Reshaping a minibinder for a DHHA1 domain protein

A tyrosine on a helix, with phenylalanines and other nonpolar residues nearby, marks this site on the DHHA1 domain-containing protein of a Cryomorphaceae bacterium. All structures and binding effects here are computed, not measured, and may be mistaken.

Target: MGYCLSEKLEVLPEYHTAIMSLSIEELDKFNFKKGDTEGFVNYALSINDVVFTAFFIQYDERVKISFRSLKDFRANLLSVKHFNGGGHINAAGGMYEGTLEEAIAKLKKVLPEFKEELIANC

Starting 70-residue binder: SPLELVDKYIEEYPTASKKEMLEILDEFKGYLSEEHYQKVKNLIKNGPDDGLYVLMILLIIKHYIKVDNQ

Computed backbone of the complex, before any changes:
Amino acid sequence: MGYCLSEKLEVLPEYHTAIMSLSIEELDKFNFKKGDTEGFVNYALSINDVVFTAFFIQYDERVKISFRSLKDFRANLLSVKHFNGGGHINAAGGMYEGTLEEAIAKLKKVLPEFKEELIANC
Amino acid sequence: SPLELVDKYIEEYPTASKKEMLEILDEFKGYLSEEHYQKVKNLIKNGPDDGLYVLMILLIIKHYIKVDNQ
């Protein structure tokens, strides 16, 4: 059963946010290596009007999340509050117990809480 | 359609050289604003050569086709 790779980047213009998601199998397929994260994140942040990105990686029982942001948007605040995570203002990590779909849905549900902050950092 | 064509490249073309990526980009030039075409062109020229990069560029092209043709 093949995944449709065309849905692995989703941009939410209202929230100035880009969402990327890959399974471990897809990372292996694309030969993802330690250290690729910075280049990968920079490309998603290059999209017009995007100030916040979330990169979701599906493991068996949980999802590991990398958050990046521009300017003064506090990615670590979102991660600490909603994704059991931590990190720095523009670079944070998080975790979600469940599926990739559930984790992405949670991010979409909480993004409205940060909408004014996202807009301010465009 | 341009969205169907880019989806085909995403599924069938997991690796490509920068030259091949520029050729692919040019197939979509008529569906992209000049600003977005040049932005993607620069990402290809300045980026690394690997399969994850190819996927990211194709996904960005798809995004810009959607934006430019709403």
């Amino acid at each position: 059963m093949g995944y449709c790779l065309s849905e692995k980047l989703e941009v939410l213009p209202e929230y100035h946010t880009a969402i990327m998601s890959l399974s471990i199998e897809e990372l292996d397929k694309f030969n993802f290596k330690k250290g690729d994260t910075e280049g990968f994140v920079n490309y998603a942040l290059s999209i017009n009007d995007v100030v916040f990105t979330a990169f979701f990686i599906q493991y068996d029982e949980r999802v590991k999340i990398s958050f990046r942001s521009l300017k003064d948007f506090r990615a670590n605040l979102l991660s600490v509050k909603h994704f059991n995570g931590g990190g720095h203002i523009n670079a944070a990590g998080g975790m979600y117990e469940g599926t990739l779909e559930e984790a992405i849905a949670k991010l979409k549900k909480v993004l409205p809480e940060f909408k004014e902050e996202l807009i301010a950092n465009c | 359609s341009p969205l169907e064509l880019v989806d085909k490249y995403i599924e069938e073309y997991p690796t490509a050289s920068k030259k091949e990526m520029l050729e692919i980009l040019d197939e979509f030039k008529g569906y992209l604003s000049e600003e977005h075409y040049q932005k993607v062109k620069n990402l290809i020229k300045n980026g690394p050569d690997d399969g994850l990069y190819v996927l990211m560029i194709l996904l960005i092209i798809k995004h810009y086709i959607k934006v430019d043709n709403q």

Each mutant is compared with the parent sequence, the best design so far. Changes are always in the binder, and the residues they contact are the target's.

Problem: Met56 packs against target Met20, Phe40, Tyr43 and Ala44, while Tyr64 touches Ile47 and hydrogen-bonds to Asn48. Would Met56Val with Tyr64Met improve predicted binding?

Solution: No, a large setback, with no reliable pose. Shorter reach at 56 or the missing ring at 64 could be responsible.

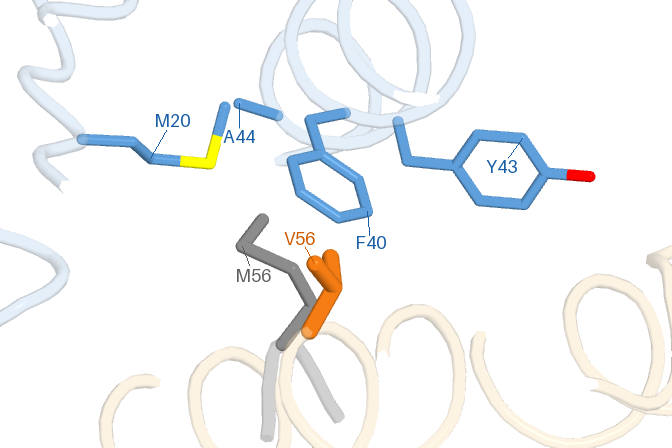
Met56Val beside target Met20, Phe40, Tyr43 and Ala44, with the old side chain gray, the new orange and target residues blue. Dashes in these pictures mark polar contacts in a single prediction; the text counts only contacts that most of the models share.

Problem: Pro48 grazes target Tyr43, and Gly51 grazes Phe30. True or false: Pro48Ala with Gly51Met strengthens predicted binding.

Solution: False; predicted binding gets much weaker, and placement is uncertain. Replacing proline and glycine together may distort their loop.

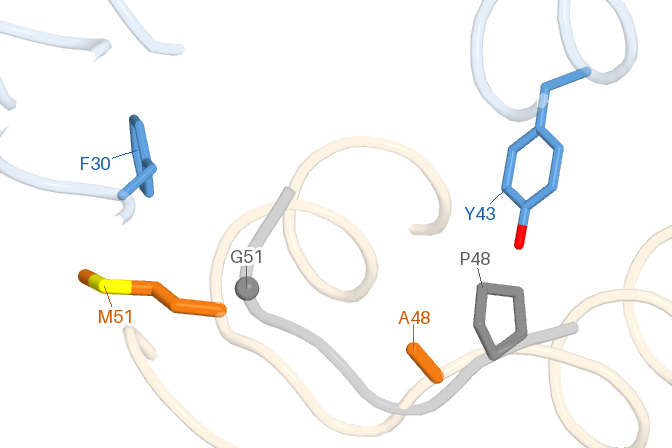
Gly51Met and Pro48Ala with target Phe30 and Tyr43.

Problem: Binder Leu43 brushes target Tyr43 and Ser46, and Tyr53 rests against Tyr43. Could you say whether Leu43Trp with Tyr53Phe is favourable?

Solution: Neutral, by prediction, so the parent sequence stays. In a different pose, Trp43 meets Leu27 and Phe32, and Phe53 meets Phe32, perhaps trading one nonpolar patch for another.

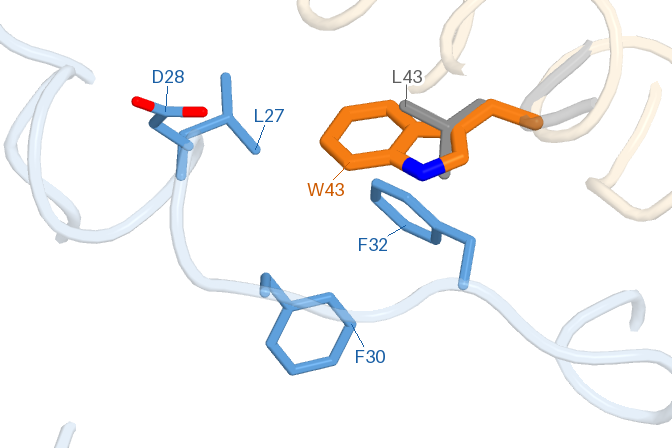
Leu43Trp near target Leu27 and Phe32, with the old binder overlaid on the new pose.

Problem: Glu11 skims target Leu5, and Ile60 lies against Tyr43 and Ile47. Is Glu11Ile with Ile60Tyr an upgrade?

Solution: No, a large predicted downgrade, without a dependable pose. Tyrosine may be too bulky at 60.

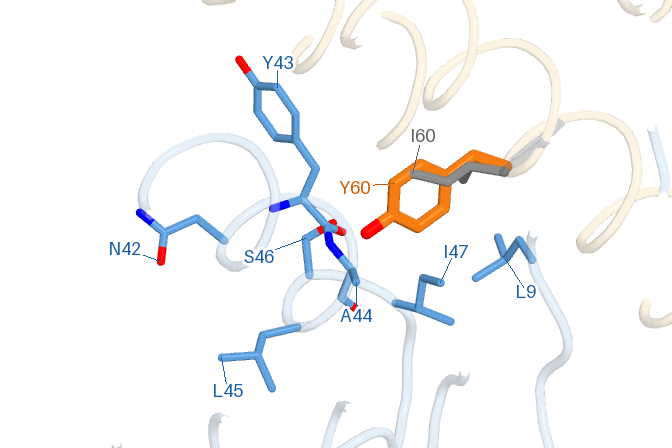
Ile60Tyr overlaid on the earlier pose, near target Tyr43 and Ile47.

Problem: His63 contacts target Val11, and Glu11 skims Leu5. Would Glu11Ile with His63Arg improve on the parent sequence?

Solution: No, a large predicted setback, with no convincing placement. Arginine's charge may suit nonpolar Val11 poorly, though Glu11Ile could also be at fault.

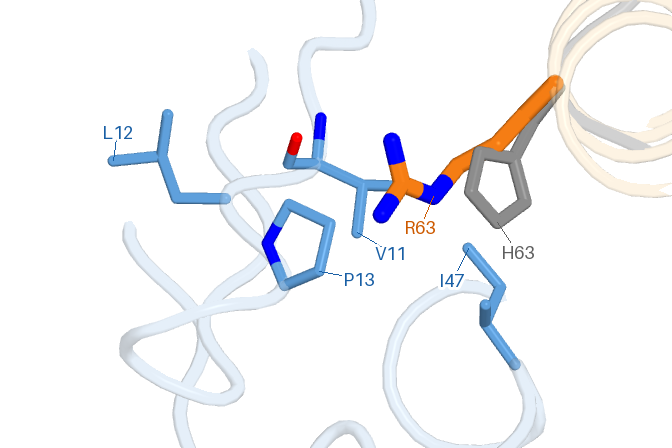
His63Arg overlaid on the earlier pose, near target Val11 and Ile47.

Problem: Glu35 hydrogen-bonds to target Asn48, and Glu11 skims Leu5. True or false: Glu11Ser with Glu35Asp strengthens predicted binding.

Solution: False; predicted binding is essentially unchanged, and neither change is kept. Ser11 has no steady contact and binder Lys39 loses its bond to Ser46, but Asp35 still reaches Asn48, suggesting a shorter acid suffices.

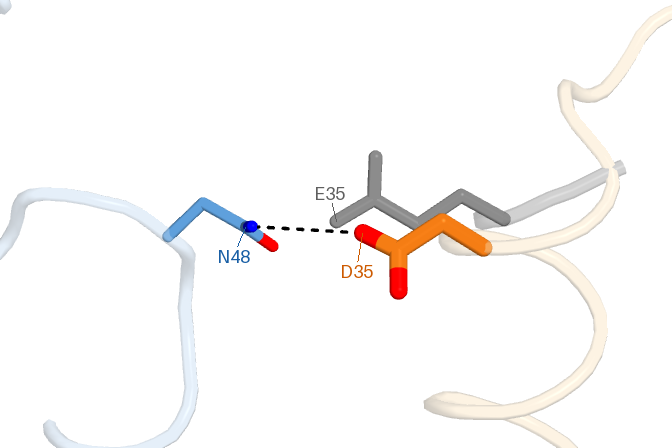
Glu35Asp with target Asn48.

Problem: Met56 sits among target Met20, Phe40, Tyr43 and Ala44, and Tyr64 meets Ile47 and Asn48. Is Met56Leu with Tyr64Phe favourable?

Solution: No, it is predicted to be very unfavourable, and no trustworthy pose emerges. Branched leucine may fit poorly, and phenylalanine lacks tyrosine's hydrogen-bonding hydroxyl.

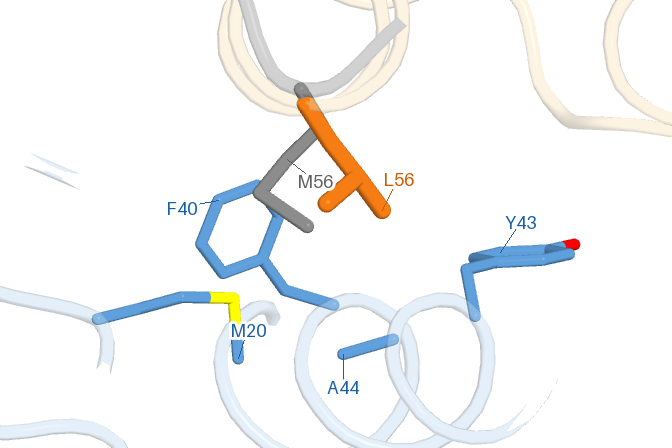
Met56Leu with target Met20, Phe40, Tyr43 and Ala44.

Problem: Leu59 touches target Ser6, Lys8 and Leu9, while Ile60 touches Tyr43 and Ile47. Is Leu59Phe with Ile60Val an upgrade?

Solution: No, a predicted downgrade, with an uncertain pose. Enlarging one side chain and trimming its neighbour may spoil the helix's fit.

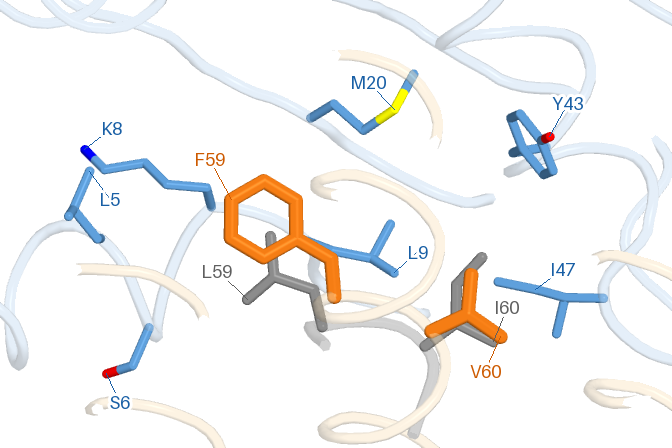
Leu59Phe and Ile60Val with target Ser6, Lys8, Leu9, Tyr43 and Ile47.

Problem: Leu52 nestles among target Phe30, Phe32 and Phe40, and Tyr64 meets Ile47 and Asn48. Would Leu52Gln with Tyr64Ala improve modelled binding?

Solution: No, a large setback, and the binder cannot be placed reliably. Both changes remove nonpolar surface, a plausible cause.

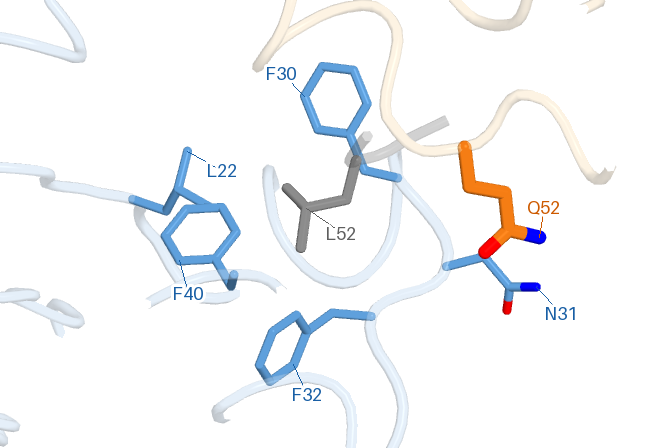
Leu52Gln overlaid on the earlier pose, near target Phe30, Phe32 and Phe40.

Problem: Binder Leu43 brushes target Tyr43 and Ser46, and Tyr53 rests against Tyr43. True or false: Leu43Asn with Tyr53Pro strengthens predicted binding.

Solution: True, predicted binding improves greatly, and this mutant becomes the parent sequence. Asn43 lies against Tyr43, makes a backbone hydrogen bond with it, and also bonds to Ser46. Pro53 touches Phe40 and Tyr43. Elsewhere, binder Glu11 gains a salt bridge to Lys29, while Leu52 leaves Phe32 and Phe40. A small amide probably suits these polar partners and proline may stiffen the loop, but their effects cannot be separated.

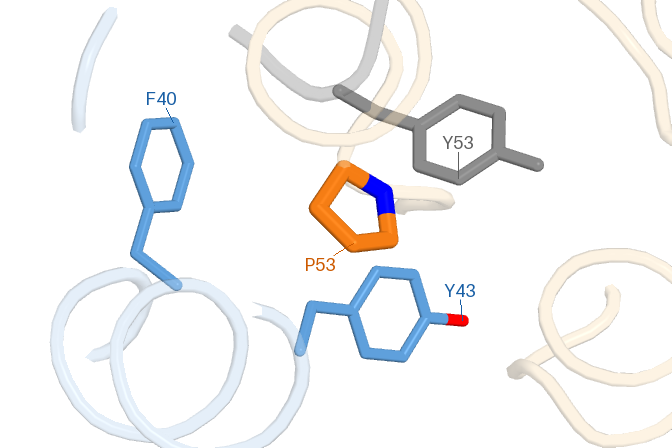
Tyr53Pro with target Phe40 and Tyr43.

Problem: His36 lightly touches target Asn48, and Pro48 grazes Tyr43. Could you say whether His36Asn with Pro48Lys is favourable?

Solution: Yes, favourable by prediction, and both changes join the parent sequence. Lys48 forms a salt bridge with target Asp36, while binder Asn36 has no steady partner. The pose shifts, moving Pro53 onto Phe32 and Asp36. Charge pairing may help, although neither change is tested alone.

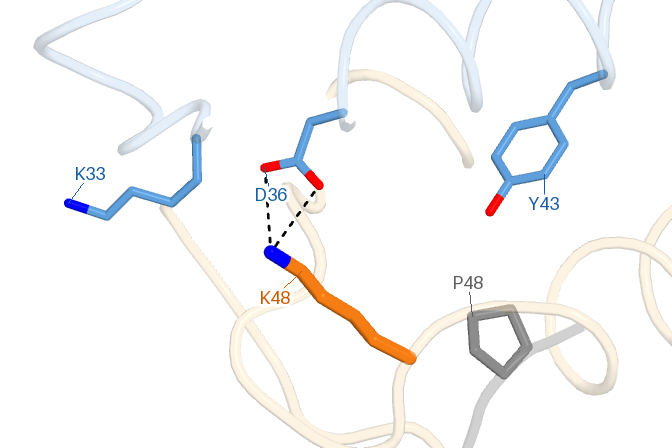
Pro48Lys with target Lys33, Asp36 and Tyr43.

Problem: Met56 now contacts target Phe32, Asp36, Phe40 and Tyr43, and Tyr64 only Ile47. Is Met56Phe with Tyr64Phe an upgrade?

Solution: Yes, a predicted upgrade, giving a new parent sequence. Phe56 reaches target Lys8, Leu9, Met20, Leu22, Phe32, Phe40 and Phe55, and Phe64 keeps Ile47. The broad ring at 56 probably fills this largely nonpolar pocket, while the hydroxyl at 64 already lacks a target partner in this pose and may be dispensable.

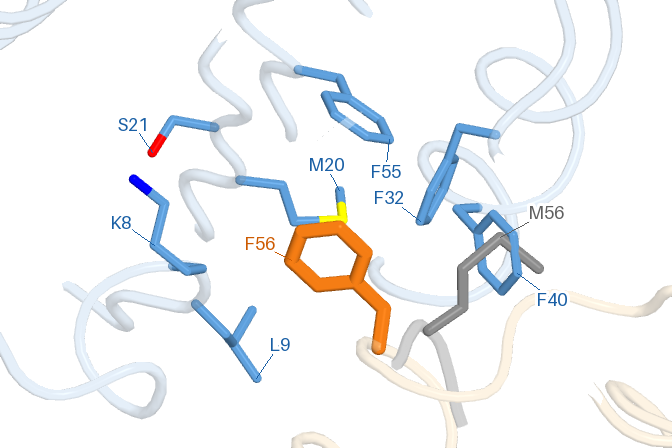
Met56Phe with target Lys8, Leu9, Met20, Phe32, Phe40 and Phe55.

Problem: Binder Leu55 leans on target Phe30, and Phe56 occupies that pocket. Would Leu55Phe with Phe56Lys improve on the parent sequence?

Solution: No, a large predicted setback, with no credible pose. Burying lysine's charge is probably costly, and bulk at 55 may contribute.

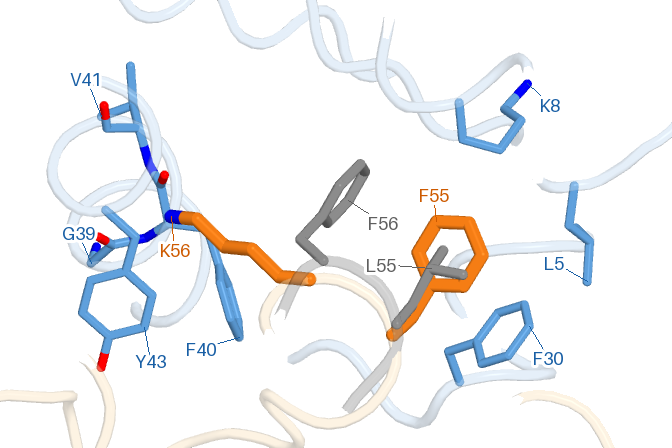
Phe56Lys and Leu55Phe overlaid on the earlier pose, near target Phe30, Phe40 and Tyr43.

Problem: Ile10 touches target Phe30, and Asn43 bonds to Tyr43 and Ser46. True or false: Ile10Val with Asn43Arg strengthens predicted binding.

Solution: False; predicted binding gets much weaker. Val10 adds Tyr3 and Leu5, and Arg43 bonds to the Asn42 backbone. However, Asn43's hydrogen bonds disappear, as does binder Gly47's to Tyr43, likely outweighing the gains.

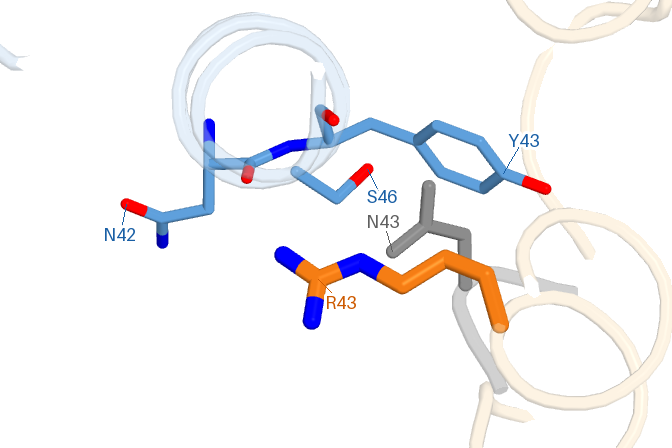
Asn43Arg with target Asn42, Tyr43 and Ser46.

Problem: Leu52 now only skims target Phe40, while Ile57 presses against Phe40 and Tyr43. Is Leu52Asn with Ile57Val favourable?

Solution: No, unfavourable by prediction. Asn52 makes no lasting contact, Val57 keeps only Tyr43, and binder Asn43 and Gly47 lose their backbone bonds to Tyr43. The smaller valine may loosen this patch.

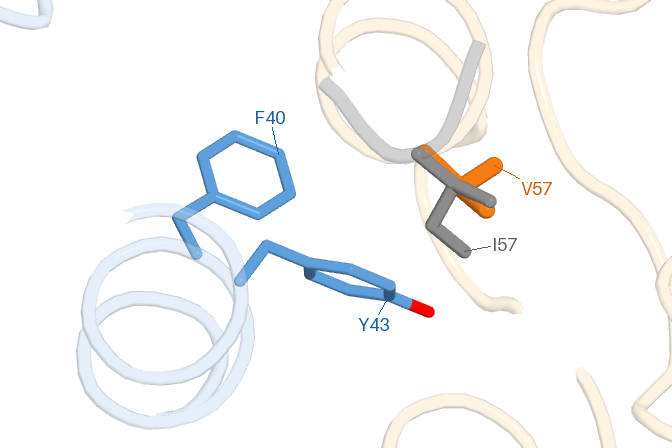
Ile57Val with target Phe40 and Tyr43.

Problem: Ile57 contacts target Phe40 and Tyr43, and His63 contacts Val11 and Ile47. Is Ile57Val with His63Arg an upgrade?

Solution: No, a large predicted downgrade. Val57 loses steady contact, Arg63 keeps only Val11, and binder Lys48's salt bridge breaks. Both changes also appear in earlier setbacks, so poorer nonpolar packing at either position is plausible.

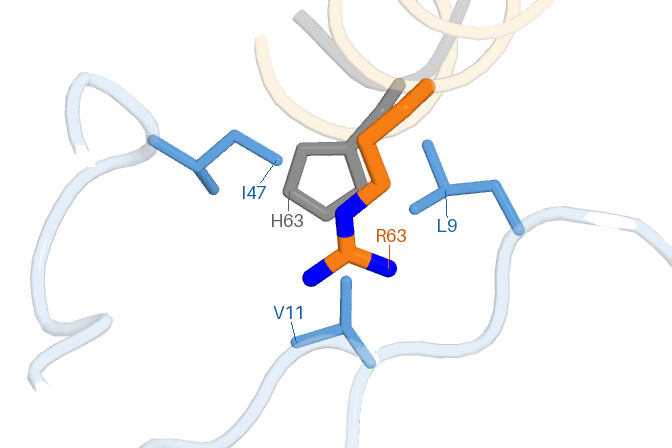
His63Arg with target Leu9, Val11 and Ile47.

The best design carries His36Asn, Leu43Asn, Pro48Lys, Tyr53Pro, Met56Phe and Tyr64Phe. It is predicted to bind far better than the start, with a confidently modelled interface.

Final binder: SPLELVDKYIEEYPTASKKEMLEILDEFKGYLSEENYQKVKNNIKNGKDDGLPVLFILLIIKHFIKVDNQ

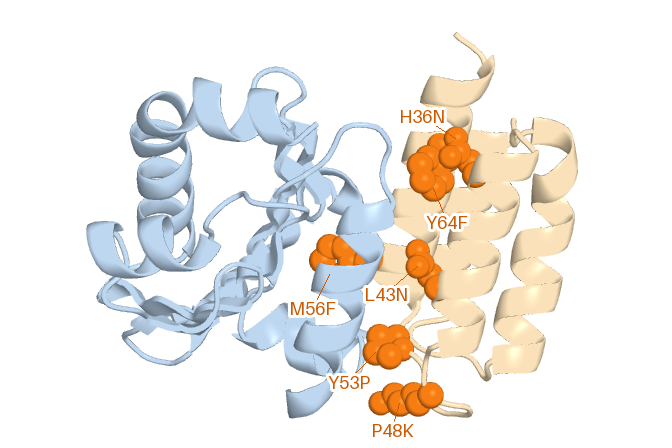
The final complex, with the target pale blue, the binder pale orange and changed side chains as orange spheres.

The predictions favour a largely nonpolar face on the binder's fourth helix: an aromatic ring at 56 for the pocket around target Met20 and Phe40, aliphatic side chains at 55, 57, 59 and 60, and His63 and Phe64 against target Ile47. Alongside it, they favour a small amide at 43 for target Tyr43 and Ser46, a positive charge at 48 facing target Asp36, and proline at 53.

They disfavour branched aliphatic or charged residues at 56, valine at 57, resizing 60, and arginine at 43 or 63. Because every mutant pairs two changes, each preference remains an inference.